# Antibody Fv variants against a putative DNA-binding protein from Hyphomicrobiales

The target is a putative DNA-binding protein from Hyphomicrobiales: MQTINWNKAAIRKVSVRLDGHATSFSLEQPFLDILKTMAQNRKIAFARLVAQIDESRPAHINLSSALRLAVLESLTKHIASPAVNH

The starting Fv, with heavy (HC) and light (LC) chains each numbered sequentially: VH: QVQLVQSGAEVKKPGASVKVSCKASGYTFNGPAMHWVRQAPGQGLEWMGHIAPNRGYIKYAPRLQDRVTMTRDTSTSTVYMELSSLRSEDTAVYYCARPNDIFKEDPGGFAYWGQGTTVTVSS VL: DVVMTQSPLSLPVTLGQPASISCKSSQSLQDEDGYNQLNWFQQRPGQSPRRLIYNASYRSSGVPDRFSGSGSGTDFTLKISRVEAEDVGVYYCMQDLETPYTFGQGTRLEIK

Here is the predicted structure of the unmutated complex.
């Protein structure tokens, strides 16, 4: 049985350069780890994945929330479509 | 499946404006920016700019920034490109194009293209 | 702006023979994690462009395996192992590392 590792709640401030502009955000490490895996699977730099999410998010949704939701959507697709999880 | 359907051909006089639409289906939470690319007769491809449909963030090619306006209507999943002060050299086929969704296996670089809209500028 | 230079600009090929198209950029197309932001497109006569290759070497869905891409940094190549009649058209490389995104001038492939 897994237990929650509350040390994972530590927030990391991250800065990336997106198309000539610095952008920063703060996330818990598990979300960062999954986002980096998502970028690797897509053969793009982590900063480019963040840029794509930043460009597509609605204006009222801040970048950190959009990044967490992107992680959730990625994981939910694997749950909702077991054949895709092979 | 993403499909991009553009408005029909236009014939314009010099000095006029043209507004081309591009309607997308398959729109998602993380929908990528829509790009516009044009191709003059017998010429190569020129990137004109892009608009992020959900945020409305825009970047224009510097050569065109004084004359191009991109807008969107998120309720109909449609983006628009308007080019003003038309000249004969603006005669071209205008394409909308977008990358794949960030959750798709086949990412990046203009995976989907509209059918093109011919704009003819003649006196 | 990143300048993209293709060669040759005209490429007559005999059916069944290989074809090779070069694309060179004025600066490295590697992003900060080392992925090359270079794409190849095919435009058949009268049609919209169709992406063949993304990230220099990855075939798009539905693209025949006779198409392959290679290269890194500033030097890239598109190869067609055996040219077929349906391959007639213009081929473009494009960088999507930095705006404005830029294309090569195109390579017209013809059957001789």
């Amino acid at each position: 049985m897994q237990t929650i590792n509350w040390n994972k709640a530590a927030i990391r401030k991250v800065s990336v350069r997106l198309d000539g502009h610095a952008t920063s955000f703060s996330l818990e490490q598990p979300f960062l780890d999954i986002l980096k895996t998502m970028a690797q699977n897509r053969k793009i730099a982590f900063a480019r994945l963040v840029a794509q999410i930043d460009e597509s998010r609605p204006a009222h949704i801040n970048l950190s929330s959009a990044l967490r939701l992107a992680v959730l959507e990625s994981l939910t697709k694997h749950i909702a479509s077991p054949a895709v999880n092979h | 499946q993403v499909q991009l359907v553009q408005s029909g051909a236009e014939v314009k006089k010099p000095g006029a404006s043209v507004k081309v639409s591009c309607k997308a289906s398959g729109y998602t939470f993380n929908g990528p920016a829509m790009h516009w690319v044009r191709q003059a007769p017998g010429q190569g491809l020129e990137w004109m700019g892009h608009i992020a449909p959900n945020r409305g963030y825009i970047k224009y090619a510097p050569r065109l920034q004084d004359r191009v306006t991109m807008t969107r209507d998120t309720s109909t999943s449609t983006v628009y490109m308007e080019l003003s002060s038309l000249r004969s050299e603006d005669t071209a086929v205008y394409y909308c194009a977008r990358p794949n969704d960030i959750f798709k296996e086949d990412p990046g670089g203009f995976a989907y293209w509209g059918q093109g809209t011919t704009v003819t500028v003649s006196s | 702006d990143v300048v993209m230079t293709q060669s040759p600009l005209s490429l007559p090929v005999t059916l069944g023979q290989p074809a090779s198209i070069s694309c060179k950029s004025s600066q490295s197309l590697q992003d900060e994690d080392g992925y090359n932001q270079l794409n190849w497109f095919q435009q058949r006569p009268g049609q919209s462009p169709r992406r063949l290759i993304y990230n220099a070497s990855y075939r798009s869905s539905g693209v025949p395996d006779r198409f392959s891409g290679s290269g890194s940094g500033t030097d890239f190549t598109l190869k067609i192992s055996r040219v077929e009649a349906e391959d007639v058209g213009v081929y473009y490389c494009m960088q999507d590392l930095e705006t404005p995104y830029t294309f090569g001038q195109g390579t017209r492939l013809e059957i001789k």

All structures and binding changes described here are computational predictions, unconfirmed by measurement.

## 1. LC D31K and LC D96L

The modeled complex suggests that LC D31K with LC D96L loosens binding relative to the starting design. Both aspartates contact target R48, LC D96 through a salt bridge. The leucine keeps only a backbone hydrogen bond to R48, while the lysine leaves R48 and trades a hydrogen bond to the target backbone at A45 for one at R17. Removing negative charge around an arginine is a plausible cause, though neither substitution is tested alone.

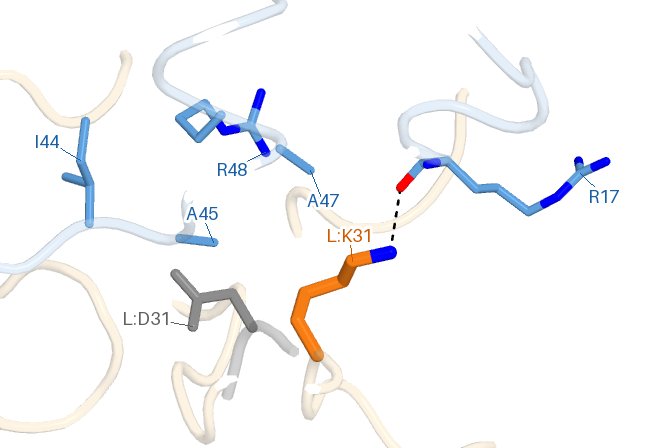
LC D31K, with the old side chain in gray, the new one in orange, and target residues including R17, A45 and R48 in blue. Here and below, any dashes link polar atoms that lie close in one sampled model; the text follows the consensus of the predictions, so the two can differ.

## 2. LC T99S

The LC T99S mutant is predicted to bind about as strongly as the starting design. Serine loses the threonine's hydrogen bond to target D19, and HC I102 loses contact with target L49. Neither contact appears essential, and the substitution is not retained.

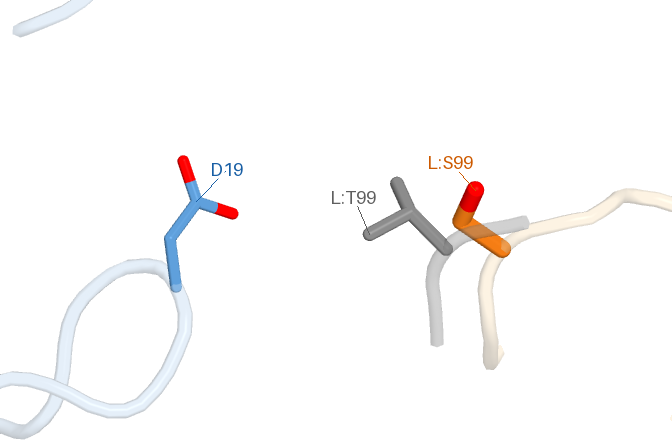
LC T99S beside target D19.

## 3. LC D33I

LC D33I, applied to the starting design, is expected to yield a looser binder. The aspartate in CDR-L1 rests against target A45 and hydrogen-bonds to the backbone of F46. An isoleucine side chain cannot form that bond, which may explain the loss, but its modeled position is too uncertain to interpret.

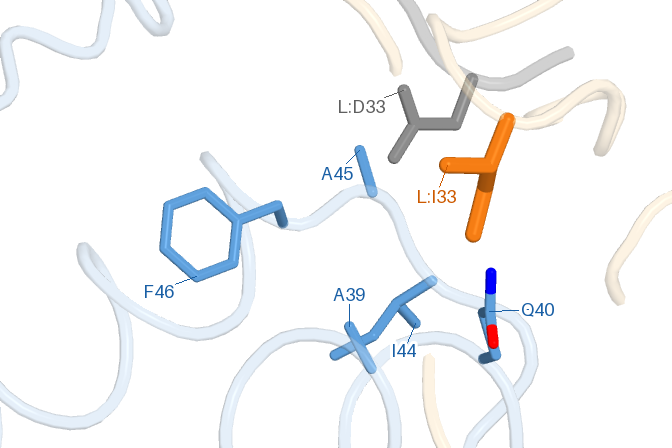
LC D33I with target I44, A45 and F46.

## 4. HC A52Y and HC R55G

If HC A52Y and HC R55G are made, binding is likely to be comparable to that of the starting design. Glycine gives up the arginine's salt bridge and hydrogen bond to target D54. The tyrosine adds a hydrogen bond to target E55 and extends the packing to S56. Gain and loss within CDR-H2 may cancel, and the pair is set aside.

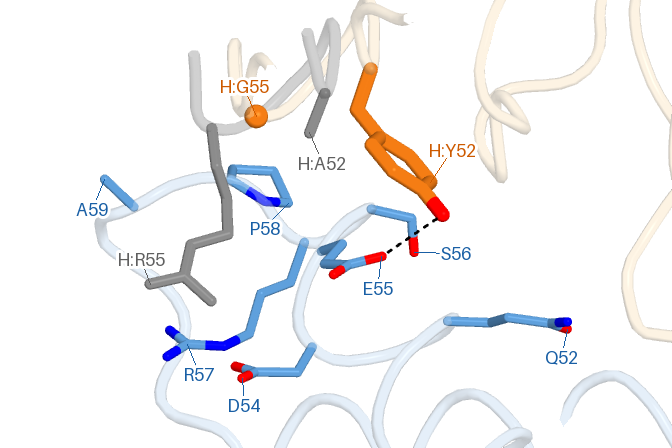
HC R55G and HC A52Y with target D54, E55, S56, R57 and P58.

## 5. HC F29L

The model suggests that HC F29L leaves binding essentially unchanged from the starting design. The CDR-H1 phenylalanine lies against target L69, whereas the smaller leucine finds no lasting partner. This hydrophobic contact seems to contribute little.

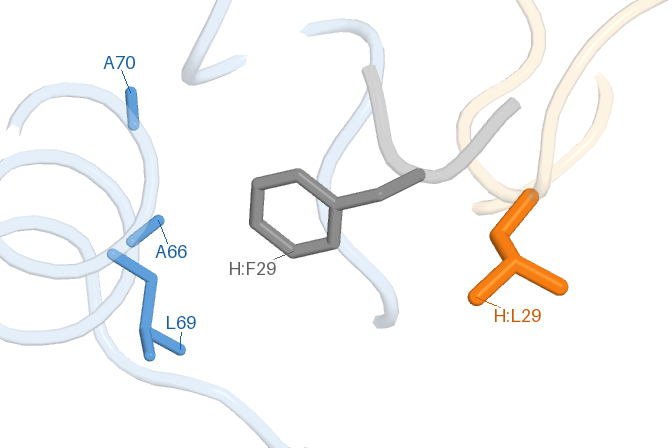
HC F29L with target A66, L69 and A70.

## 6. HC F103D and LC T99K

The mutant carrying HC F103D and LC T99K is predicted to bind about as strongly as the starting design. The CDR-H3 phenylalanine lies across the target's helical residues M38, A70, E73, S74 and K77. Aspartate keeps only K77, now with a salt bridge. The LC lysine exchanges a hydrogen bond to target D19 for a salt bridge to E55. The new charge pairs may compensate for the lost aromatic packing.

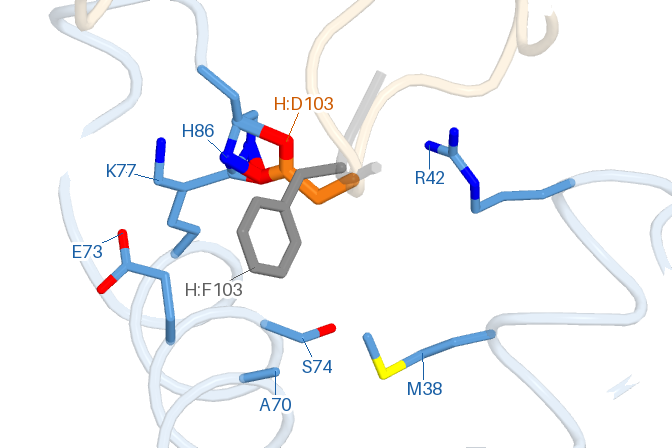
HC F103D with target M38, A70, E73, S74 and K77.

## 7. HC R55T and LC Y58T

Applied together, HC R55T and LC Y58T yield a looser predicted binder than the starting design. HC T55 loses the salt bridge and hydrogen bond to target D54, and LC T58 only grazes target K43, against which the tyrosine rests. CDR-H3 also loses packing against target L49 and K77. Both threonines are probably too short to maintain the original contacts, and nothing new offsets the loss.

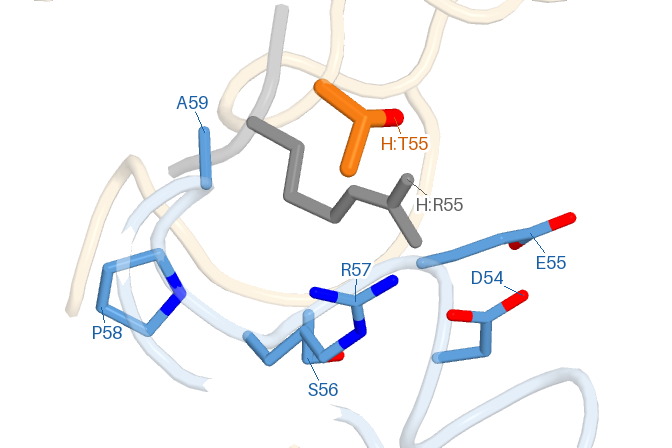
HC R55T with target D54, E55, R57 and P58.

## 8. HC R55N and HC F103N

With HC R55N and HC F103N, binding is likely to be poorer than in the starting design. HC N55 replaces the interactions with target D54 by a hydrogen bond to the backbone of R57. HC N103 merely brushes target R42 and K77. Unlike the aspartate in mutant 6, it offers no salt bridge in return for the lost ring, which may matter, although the accompanying substitutions differ.

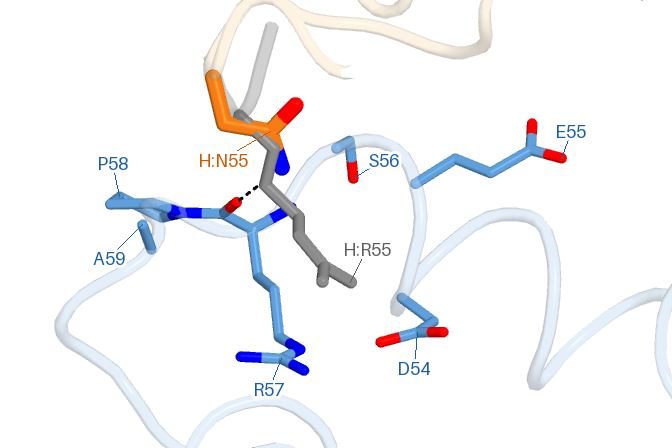
HC R55N with target D54, E55, R57 and P58.

## 9. HC F103Y

The modeled complex indicates that HC F103Y does not appreciably change binding relative to the starting design. Tyrosine stays against target E73, S74 and K77 and adds a hydrogen bond to K77, but leaves M38 and A70. The site appears to accept either aromatic ring, with no net benefit from the hydroxyl.

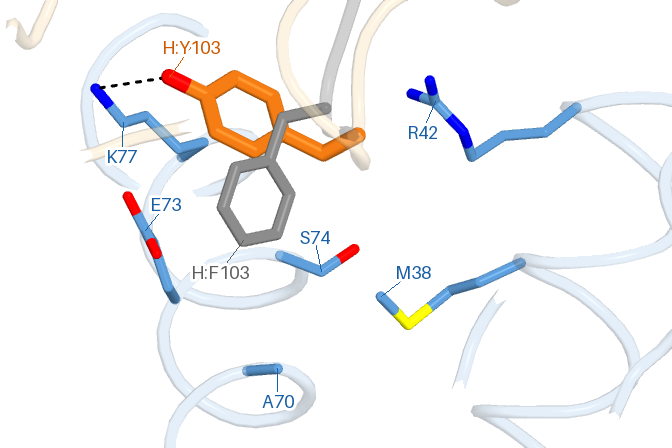
HC F103Y with target M38, A70, E73, S74 and K77.

## 10. HC A52G and LC L97V

The mutant combining HC A52G and LC L97V is computed to bind about as well as the starting design. Glycine loses the alanine's contact with target E55, while the valine's backbone hydrogen-bonds to target R48, which the leucine hardly reaches. LC E32 gains a salt bridge to R48 and HC Y57 a hydrogen bond to target D54, but HC R55 and HC I102 lose some packing. These changes apparently balance.

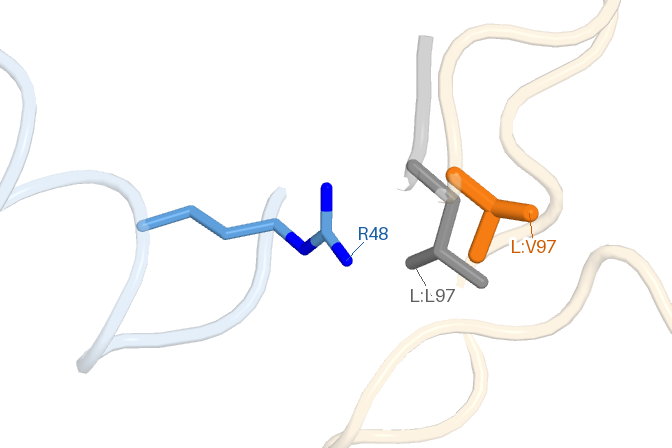
LC L97V beside target R48.

## 11. LC Y35K and LC T99K

Introducing LC Y35K and LC T99K is expected to yield a looser binder than the starting design, which remains the best design so far. LC K99 forms a salt bridge with target D19. LC K35, however, shifts from the tyrosine's place on target K43 and I44 toward A45, while LC D31 loses its hydrogen bond to A45 and HC F103 loses some packing. A positive charge in place of a ring near target K43 may outweigh the new salt bridge.

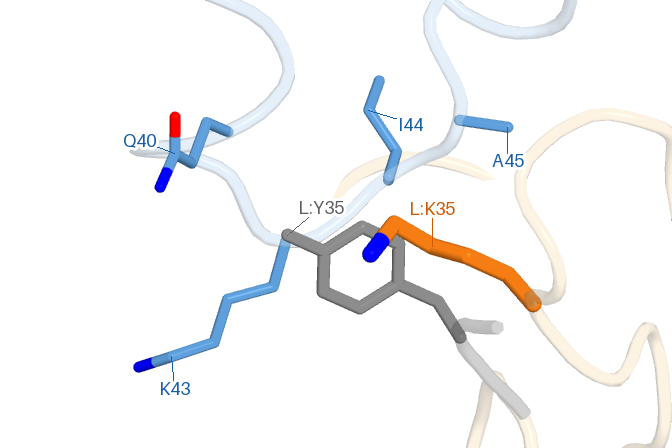
LC Y35K with target Q40, K43, I44 and A45.

## 12. HC K104E and HC G109P

If HC K104E and HC G109P are made, binding is likely to be better than in the starting design. The lysine scarcely meets target R42, whereas the glutamate hydrogen-bonds to it through its backbone. Reversing the charge may help CDR-H3 approach this arginine. Neither glycine nor proline at HC 109 holds a target contact, but proline could stiffen the loop. The two effects cannot be separated, and both substitutions are carried forward.

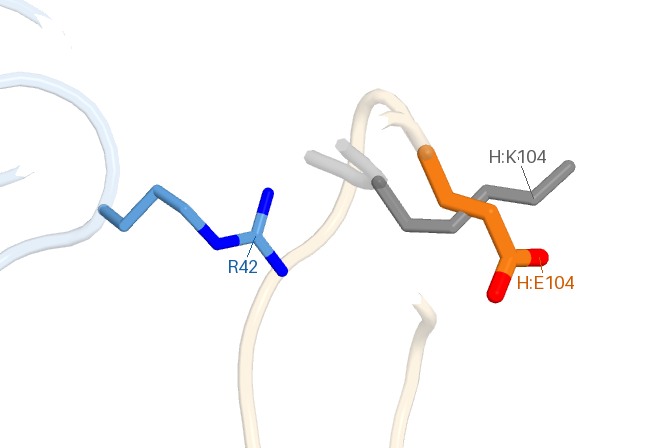
HC K104E beside target R42.

## 13. LC Q37Y

The modeled complex suggests that LC Q37Y tightens binding relative to mutant 12, the best design so far. There, the glutamine hydrogen-bonds to target R48 and the backbone of K43. Tyrosine instead lies against I44 and R48 and hydrogen-bonds to the backbone of A45, as LC D31 and LC E32 lose contact with that alanine. The ring probably covers this target loop more fully while still satisfying its backbone. The substitution is retained.

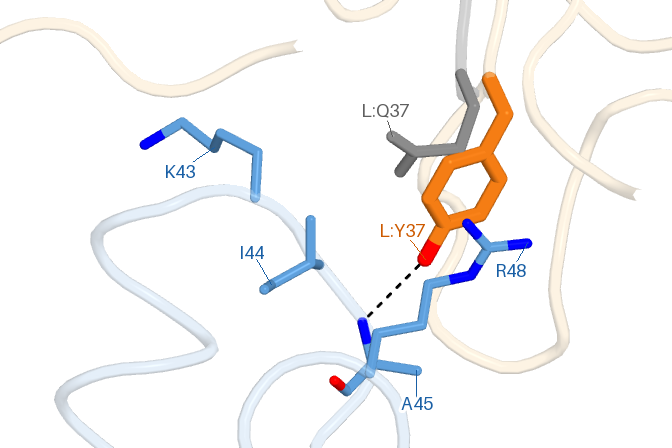
LC Q37Y with target K43, I44, A45 and R48.

## 14. HC G56N and LC T99K

The mutant adding HC G56N and LC T99K is predicted to bind more strongly than mutant 13. In that design LC T99 only skims target D19, with which the longer lysine forms a salt bridge. HC 56 makes no stable target contact before or after, yet its loop adjusts: HC P53 meets target S56, and HC N54 moves its hydrogen bonding from S56 to D54.

LC T99K also appears in mutants 6 and 11 without a net gain, so the result may depend on HC G56N or on the surrounding sequence. Both substitutions are carried forward.

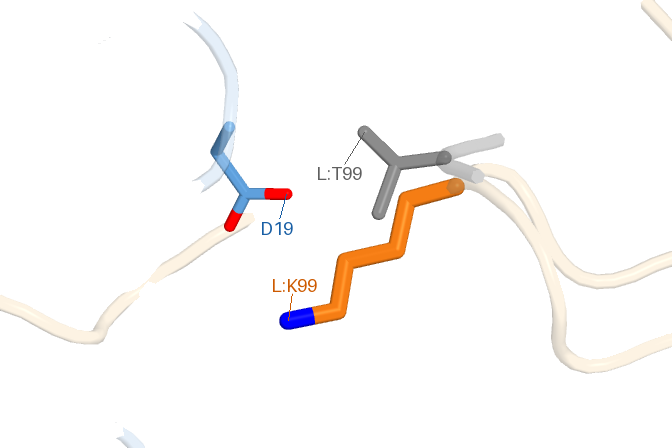
LC T99K beside target D19.

## 15. HC N54E and LC Y58D

HC N54E and LC Y58D, applied to the best design so far, yield a looser predicted binder. The glutamate abandons the asparagine's hydrogen bonds to target D54 and E55 and touches P58 instead, plausibly repelled by those acidic residues. HC A33 and HC Y57 also lose hydrogen bonds to this patch. New salt bridges, from LC D58 to target K43 and from HC R55 to target D54, apparently fail to compensate. The pair is not retained.

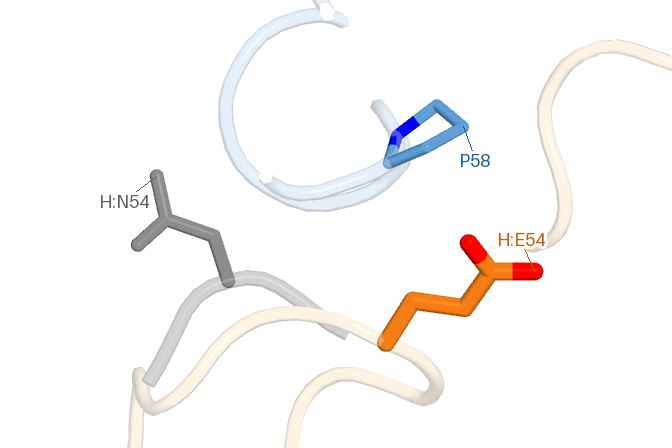
HC N54E near target P58, with the old binder superimposed on the new pose.

## 16. HC N30G and HC P32Q

If HC N30G and HC P32Q are made, binding is likely to be comparable to that of mutant 14. Both original CDR-H1 residues make only glancing contact around target S56. Glycine does the same, and glutamine has no consistent partner. A backbone hydrogen bond from HC A33 to target E55 is lost as one from HC N100 to target Q52 appears, which may be an even exchange. Neither substitution is kept.

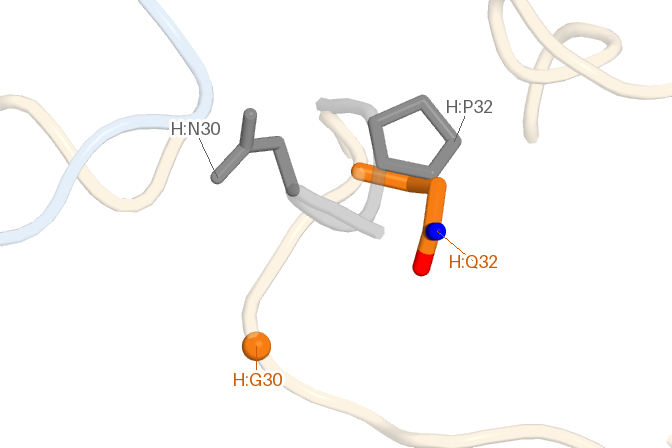
HC N30G and HC P32Q, with the old binder superimposed on the new pose and no target residue near enough to draw.

## The final design and what the target favors

The best design overall is mutant 14, which carries HC G56N, HC K104E, HC G109P, LC Q37Y and LC T99K. It is predicted to bind far better than the starting design, and its interface is modeled with confidence.

Its sequence is: VH: QVQLVQSGAEVKKPGASVKVSCKASGYTFNGPAMHWVRQAPGQGLEWMGHIAPNRNYIKYAPRLQDRVTMTRDTSTSTVYMELSSLRSEDTAVYYCARPNDIFEEDPGPFAYWGQGTTVTVSS VL: DVVMTQSPLSLPVTLGQPASISCKSSQSLQDEDGYNYLNWFQQRPGQSPRRLIYNASYRSSGVPDRFSGSGSGTDFTLKISRVEAEDVGVYYCMQDLEKPYTFGQGTRLEIK

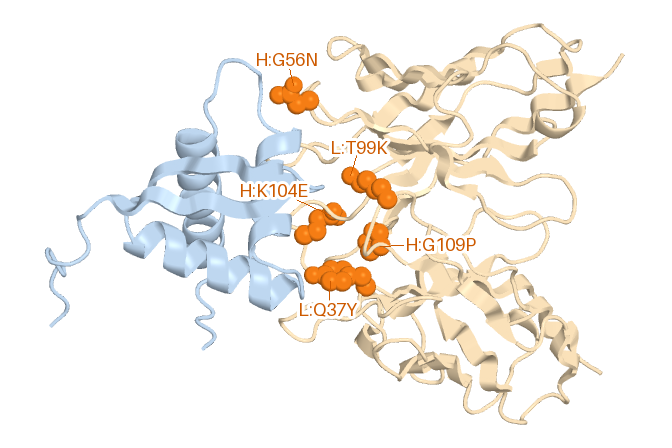
The final complex, with the target in pale blue, the binder in pale orange and side chains that differ from the start as orange spheres.

Along the basic target stretch from R42 to R48, the predictions favor aromatic packing combined with backbone hydrogen bonds. LC Y35, LC Y37 and LC Y58 together cover K43, I44 and R48, and tyrosine at LC 37 is the only gain traced to a single substitution. The backbones of LC D96 and LC L97 hold target R48, while those of HC D101, HC I102 and HC E104 hold R42. Acidic or neutral side chains appear to suit this region better than lysine.

On the target's helices, the models favor a hydrophobic HC I102 against L49 and I53, and either phenylalanine or tyrosine at HC 103 against E73, S74 and K77. The acidic target pair D54 and E55 is served by neutral hydrogen-bonding residues, HC N54 and HC Y57, and target D19 by lysine at LC 99. HC N56 and HC P109 accompany predicted gains, but their own contributions are unresolved.

The predictions argue against isoleucine in place of LC D33. Less certainly, because the evidence comes from paired substitutions, they disfavor lysine at LC 31 or LC 35, loss of the LC D96 charge, glutamate at HC 54, and small polar replacements for interface aromatics without compensating contacts. HC 29, 30 and 32 appear tolerant of the changes tried. A new salt bridge does not ensure a predicted gain when packing or hydrogen bonds are lost alongside it.